# Nanobody replacements at a predicted interface with PTPN20

The target is human tyrosine-protein phosphatase non-receptor type 20 (PTPN20).

Target sequence: IMQEFMALELKNLPGEFNSGNQPSNREKNRYRDILPYDSTRVPLGKSKDYINASYIRIVNCGEEYFYIATQGPLLSTIDDFWQMVLENNSNVIAMITREIEGGIIKCYHYWPISLKKPLELKHFRVFLENYQILQYFIIRMFQVVEKSTGTSHSVKQLQFTKWPDHGTPASADSFIKYIRYARKSHLTGPMVVHCSAGIGRTGVFLCVDVVFCAIVKNCSFNIMDIVAQMREQRSGMVQTKEQYHFCYDIVLEV

Starting nanobody, numbered sequentially like the target: QVQLQESGGGLVQPGGSLRLSCAASGFTFSSYLMSWVRQAPGEGREWVSGISSSGGSTEYADSVKGRFTIARDNVKNTLYLLMDSLKSDDTAVYYCAKEARHTGFDIPEVFDSWGQGTQVTVSS

All structures and binding changes come from a model's prediction of the interface, and none is measured.

## Round 1: E59S/F105I

The double replacement E59S/F105I is predicted to bind far worse than the starting design, which remains the parent. In the parent, E59 in CDR2 rests against target Q135, and F105 in CDR3 covers target R180 and a hydrophobic patch of F212, I215, V216 and V254. The variant cannot be placed reliably, and the effects of its replacements cannot be separated.

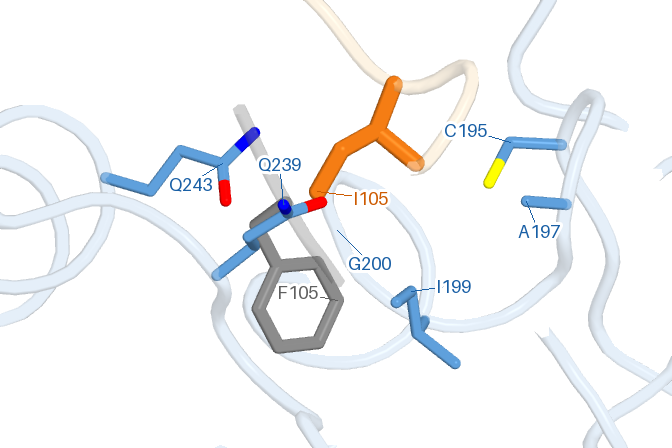
F105I with the parent laid onto the new pose, showing the old side chain in gray, the new in orange, and target C195, I199, Q239 and Q243 in blue. Here and below, any dashes link polar atoms that lie close in one sampled model; a bond that most other predictions lack is treated as absent in the text.

## Round 2: E59D/H102W

Together, E59D/H102W are predicted to improve binding, and both are carried forward. The shorter D59 hydrogen-bonds to target Q135, which E59 only touched. In CDR3, H102 had no steady partner, whereas W102 reaches target I176. Both gains plausibly help offset a lost hydrogen bond from the binder's G104 backbone to target R180, but neither can be credited alone.

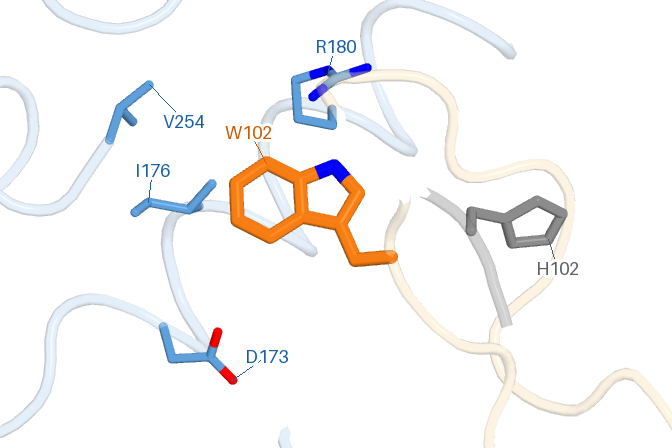
H102W with target D173, I176, R180 and V254.

## Round 3: F105S

F105S gives a much poorer predicted binder and is dropped. The parent's F105 lays its ring on the hydrophobic patch while its backbone hydrogen-bonds to target R180. With serine, no dependable binding mode emerges, probably because a small polar group cannot cover that nonpolar surface.

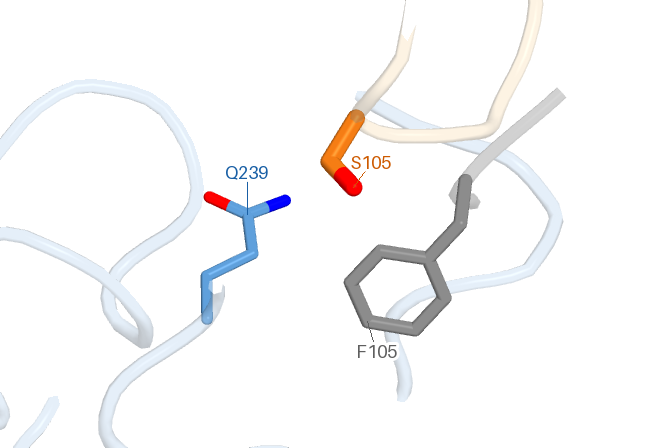
F105S with target Q239, the parent superposed on the new pose.

## Round 4: D106W

The CDR3 replacement D106W is predicted to impair binding, so the parent stays. D106 has no consistent target contact, and tryptophan only grazes target R180. The large ring apparently finds little to bury itself against, although the contacts do not fully explain the decline.

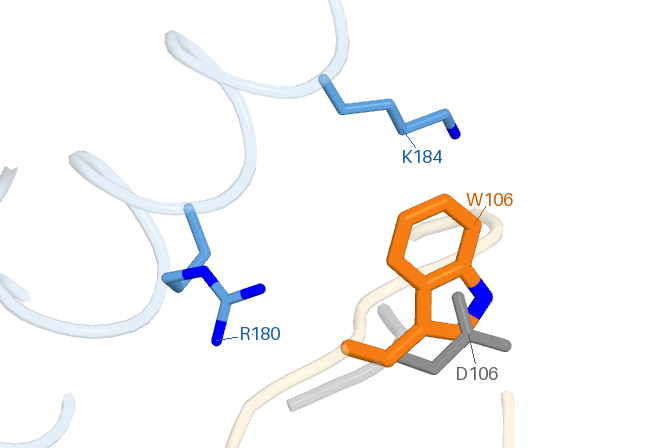
D106W with target R180 and K184.

## Round 5: I107D

I107D leaves predicted binding about the same and is not kept. In CDR3, I107 lies against target K177 and R180, while aspartate merely brushes R180. Binder F105 also loses target V216. In possible compensation, binder P108 settles against target R180 and K184, and the binder's G104 backbone regains its hydrogen bond to R180.

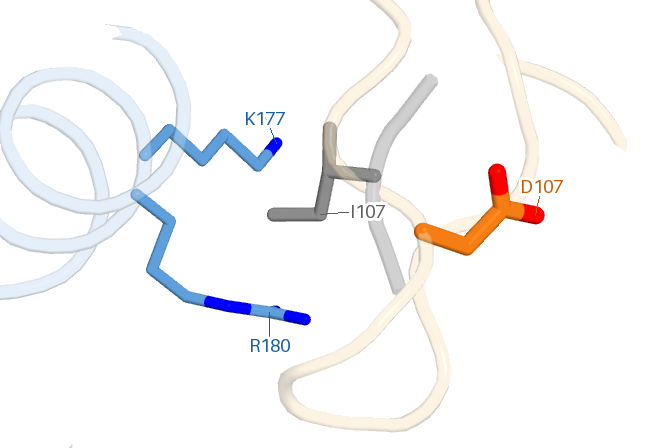
I107D with target K177 and R180.

## Round 6: D59W

With D59W, the nanobody is predicted to bind far worse, and the parent is retained. The aspartate that hydrogen-bonds to target Q135 is gone, and the arrangement of the complex becomes uncertain. A bulky ring may fit poorly where a short polar group meets the glutamine's amide.

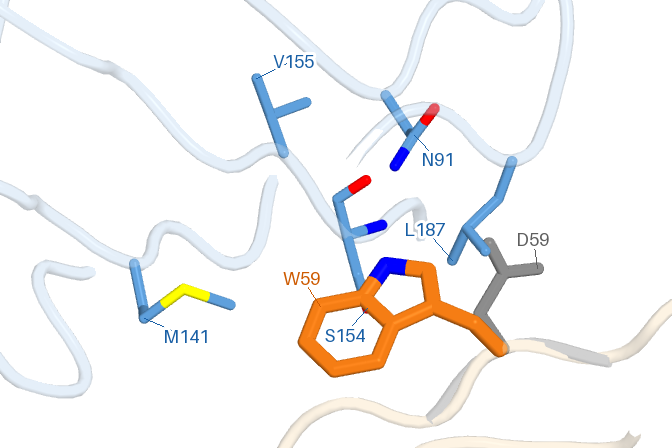
D59W with target N91, M141, S154, V155 and L187, the parent overlaid on the new pose.

## Round 7: F105N

F105N is predicted to impair binding severely and is discarded. Without the ring that covers the hydrophobic patch, the nanobody again has no reliable placement. Asparagine is larger than serine but also polar, which suggests that the patch needs a nonpolar partner.

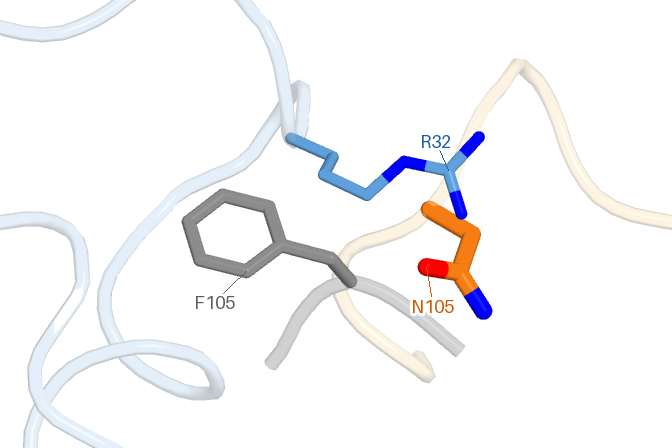
F105N with target R32, the parent superposed on the new pose.

## Round 8: G104F

G104F makes a far better predicted binder, which becomes the parent. Glycine hardly reached target R180. Phenylalanine contacts target I176, R180, F212, I215, V216 and V254, and its backbone hydrogen-bonds to R180.

F104 largely takes over from binder F105, which gives up target I215, V254 and its own bond to R180. Further along CDR3, I107 gains contact with target K184, and E109 with target Y181. Fuller burial of the patch and a better seated loop probably account for the gain.

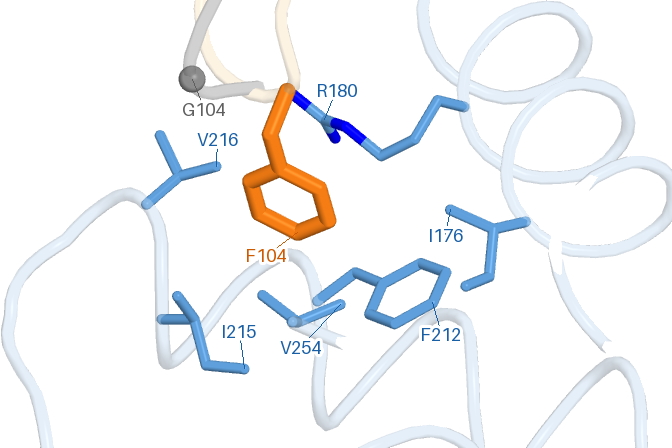
G104F with target I176, R180, F212, I215, V216 and V254.

## Round 9: V110W

The V110W variant is predicted to bind worse and is set aside. V110 in CDR3 touches target L134, and tryptophan extends to target Y136, F137 and K177 as well. However, binder F104 loses target I176, and binder E109 loses its packing and hydrogen bond with target Y181. The added bulk seems to displace more valuable contacts.

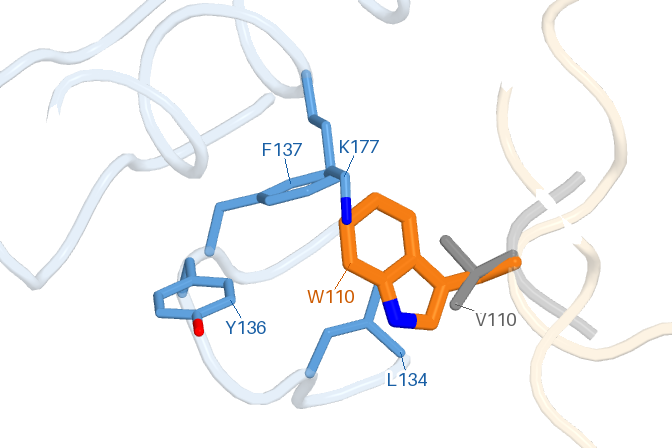
V110W with target L134, Y136, F137 and K177.

## Round 10: I107Q

I107Q is predicted to impair binding sharply, leaving the parent in place. I107 now lies along target R180, Y181 and K184, with a backbone hydrogen bond to K184. The glutamine variant yields no trustworthy pose. Isoleucine may better suit the tyrosine ring and the hydrocarbon stems of the basic residues, a fit that had not formed when I107D was tolerated.

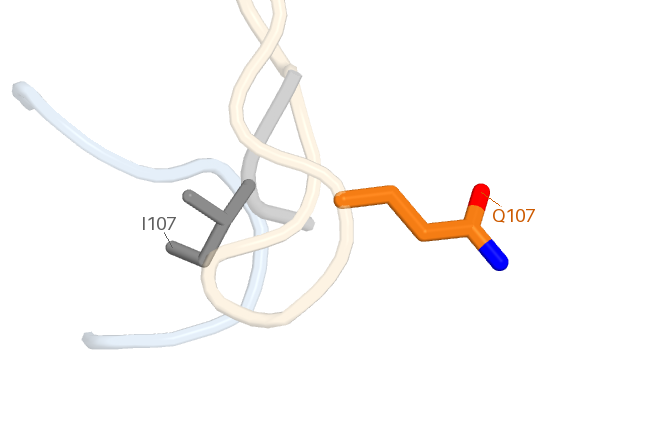
I107Q with the parent laid onto the new pose and no target residue near enough to draw.

## Round 11: E109W

A much poorer predicted binder results from E109W, which is not retained. E109 packs against and hydrogen-bonds to target Y181 and forms a salt bridge with target K184. Tryptophan only leans on K184, and binder F104 loses its hold on target I176 and R180. Target K177 gains a salt bridge from binder E99 and contact with binder P108, apparently too little to compensate.

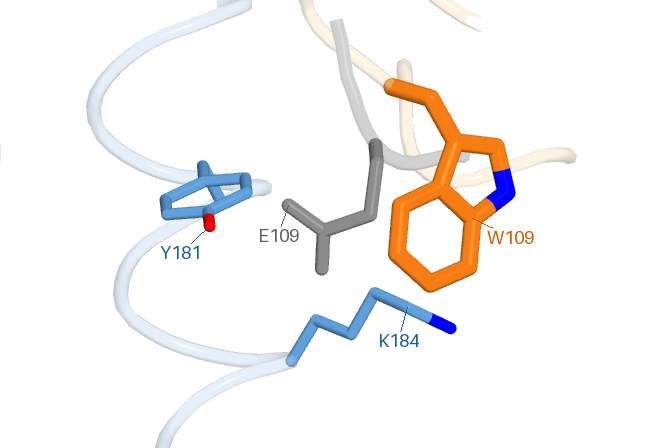
E109W with target Y181 and K184.

## Round 12: L33Q

L33Q, in CDR1, is predicted to improve binding and joins the parent. Neither leucine nor glutamine touches the target consistently, so the contacts do not explain the gain. An indirect effect on the nanobody's loops is possible.

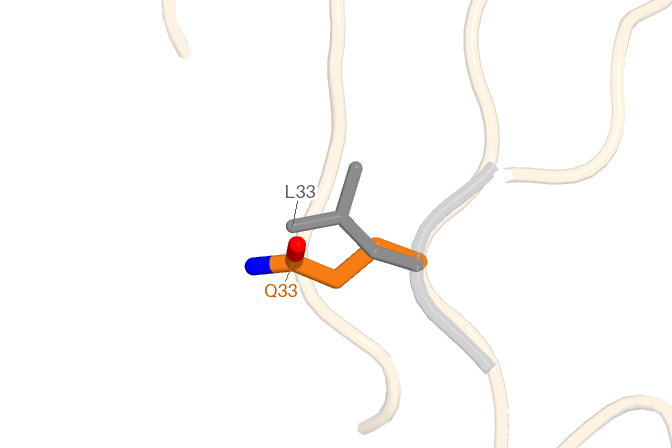
L33Q, with no target residue close enough to draw.

## Round 13: D59L

D59L is predicted to bind far worse than the parent and is dropped. Leucine's side chain cannot make aspartate's hydrogen bond to target Q135, and no convincing complex is modelled. Together with D59W, this suggests that the site prefers a polar partner such as aspartate or the original glutamate.

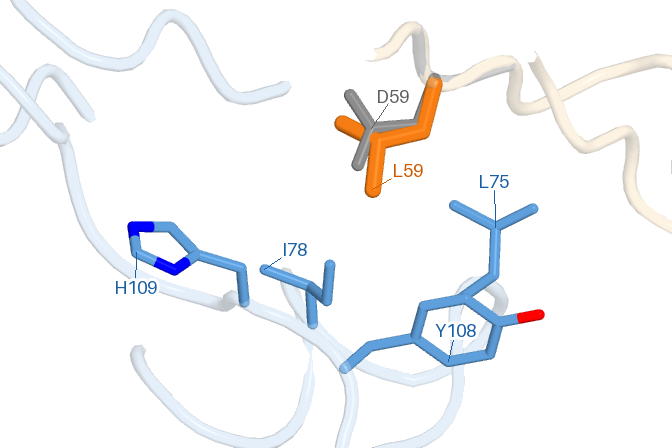
D59L with target L75, I78, Y108 and H109, the parent overlaid on the new pose.

## Round 14: I107E

I107E gives a poorer predicted binder and is not kept. Where isoleucine engaged target R180, Y181 and K184, glutamate only skims K184. Binder P108 moves onto R180 and forms a backbone hydrogen bond with K184, and binder F105 reaches target I215. However, binder W102 loses target I176 and R180, and binder E109 loses its hydrogen bond to Y181. In this parent, nonpolar packing appears to matter more than a complementary charge.

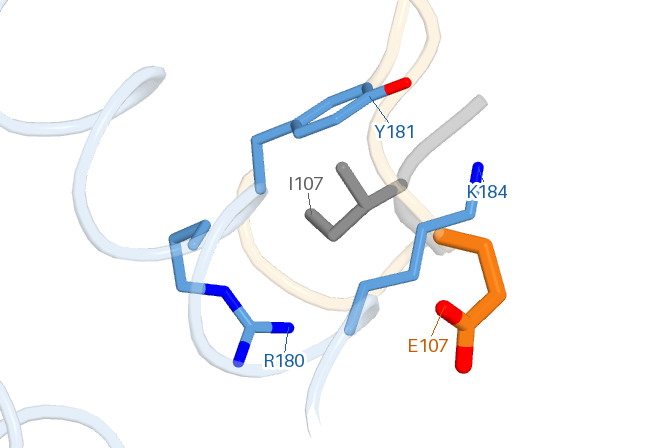
I107E with target R180, Y181 and K184.

## Final design: L33Q/E59D/H102W/G104F

The best design comes from round 12. It is predicted to bind far better than the start, with a confidently modelled interface.

Final sequence: QVQLQESGGGLVQPGGSLRLSCAASGFTFSSYQMSWVRQAPGEGREWVSGISSSGGSTDYADSVKGRFTIARDNVKNTLYLLMDSLKSDDTAVYYCAKEARWTFFDIPEVFDSWGQGTQVTVSS

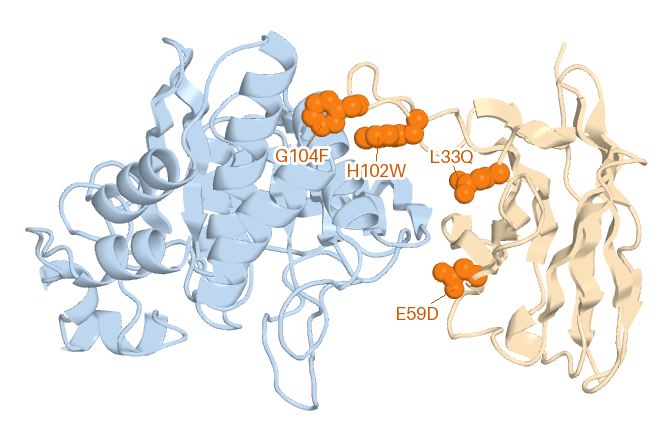
The final complex, with the target pale blue, the binder pale orange and the side chains that differ from the start as orange spheres.

## What the predictions favor against PTPN20

The modelled interface rests on the framework, CDR2 and CDR3. Framework residues E43 to W47, never varied here, run along the target's Y131 to Q135 segment, with R45 and W47 pairing backbone to backbone with its strand. Beside them, the predictions favor a hydrogen-bonding side chain such as aspartate at binder position 59, facing target Q135.

In CDR3, they favor phenylalanine at 104 to cover the target's hydrophobic patch. F105 is worth keeping, although it was varied only before F104 took over much of its role. W102, introduced together with D59, covers target I176, K177 and R180. With F104 present, the target's helical face at R180, Y181 and K184 is best matched by a nonpolar isoleucine at binder position 107 and an acidic glutamate at 109. A compact valine suits position 110, and glutamine is preferred to leucine at 33 despite making no steady contact.

The predictions argue against large nonpolar residues at binder position 59, small polar ones at 105, polar or acidic ones at 107 alongside F104, and tryptophan at 106, 109 or 110.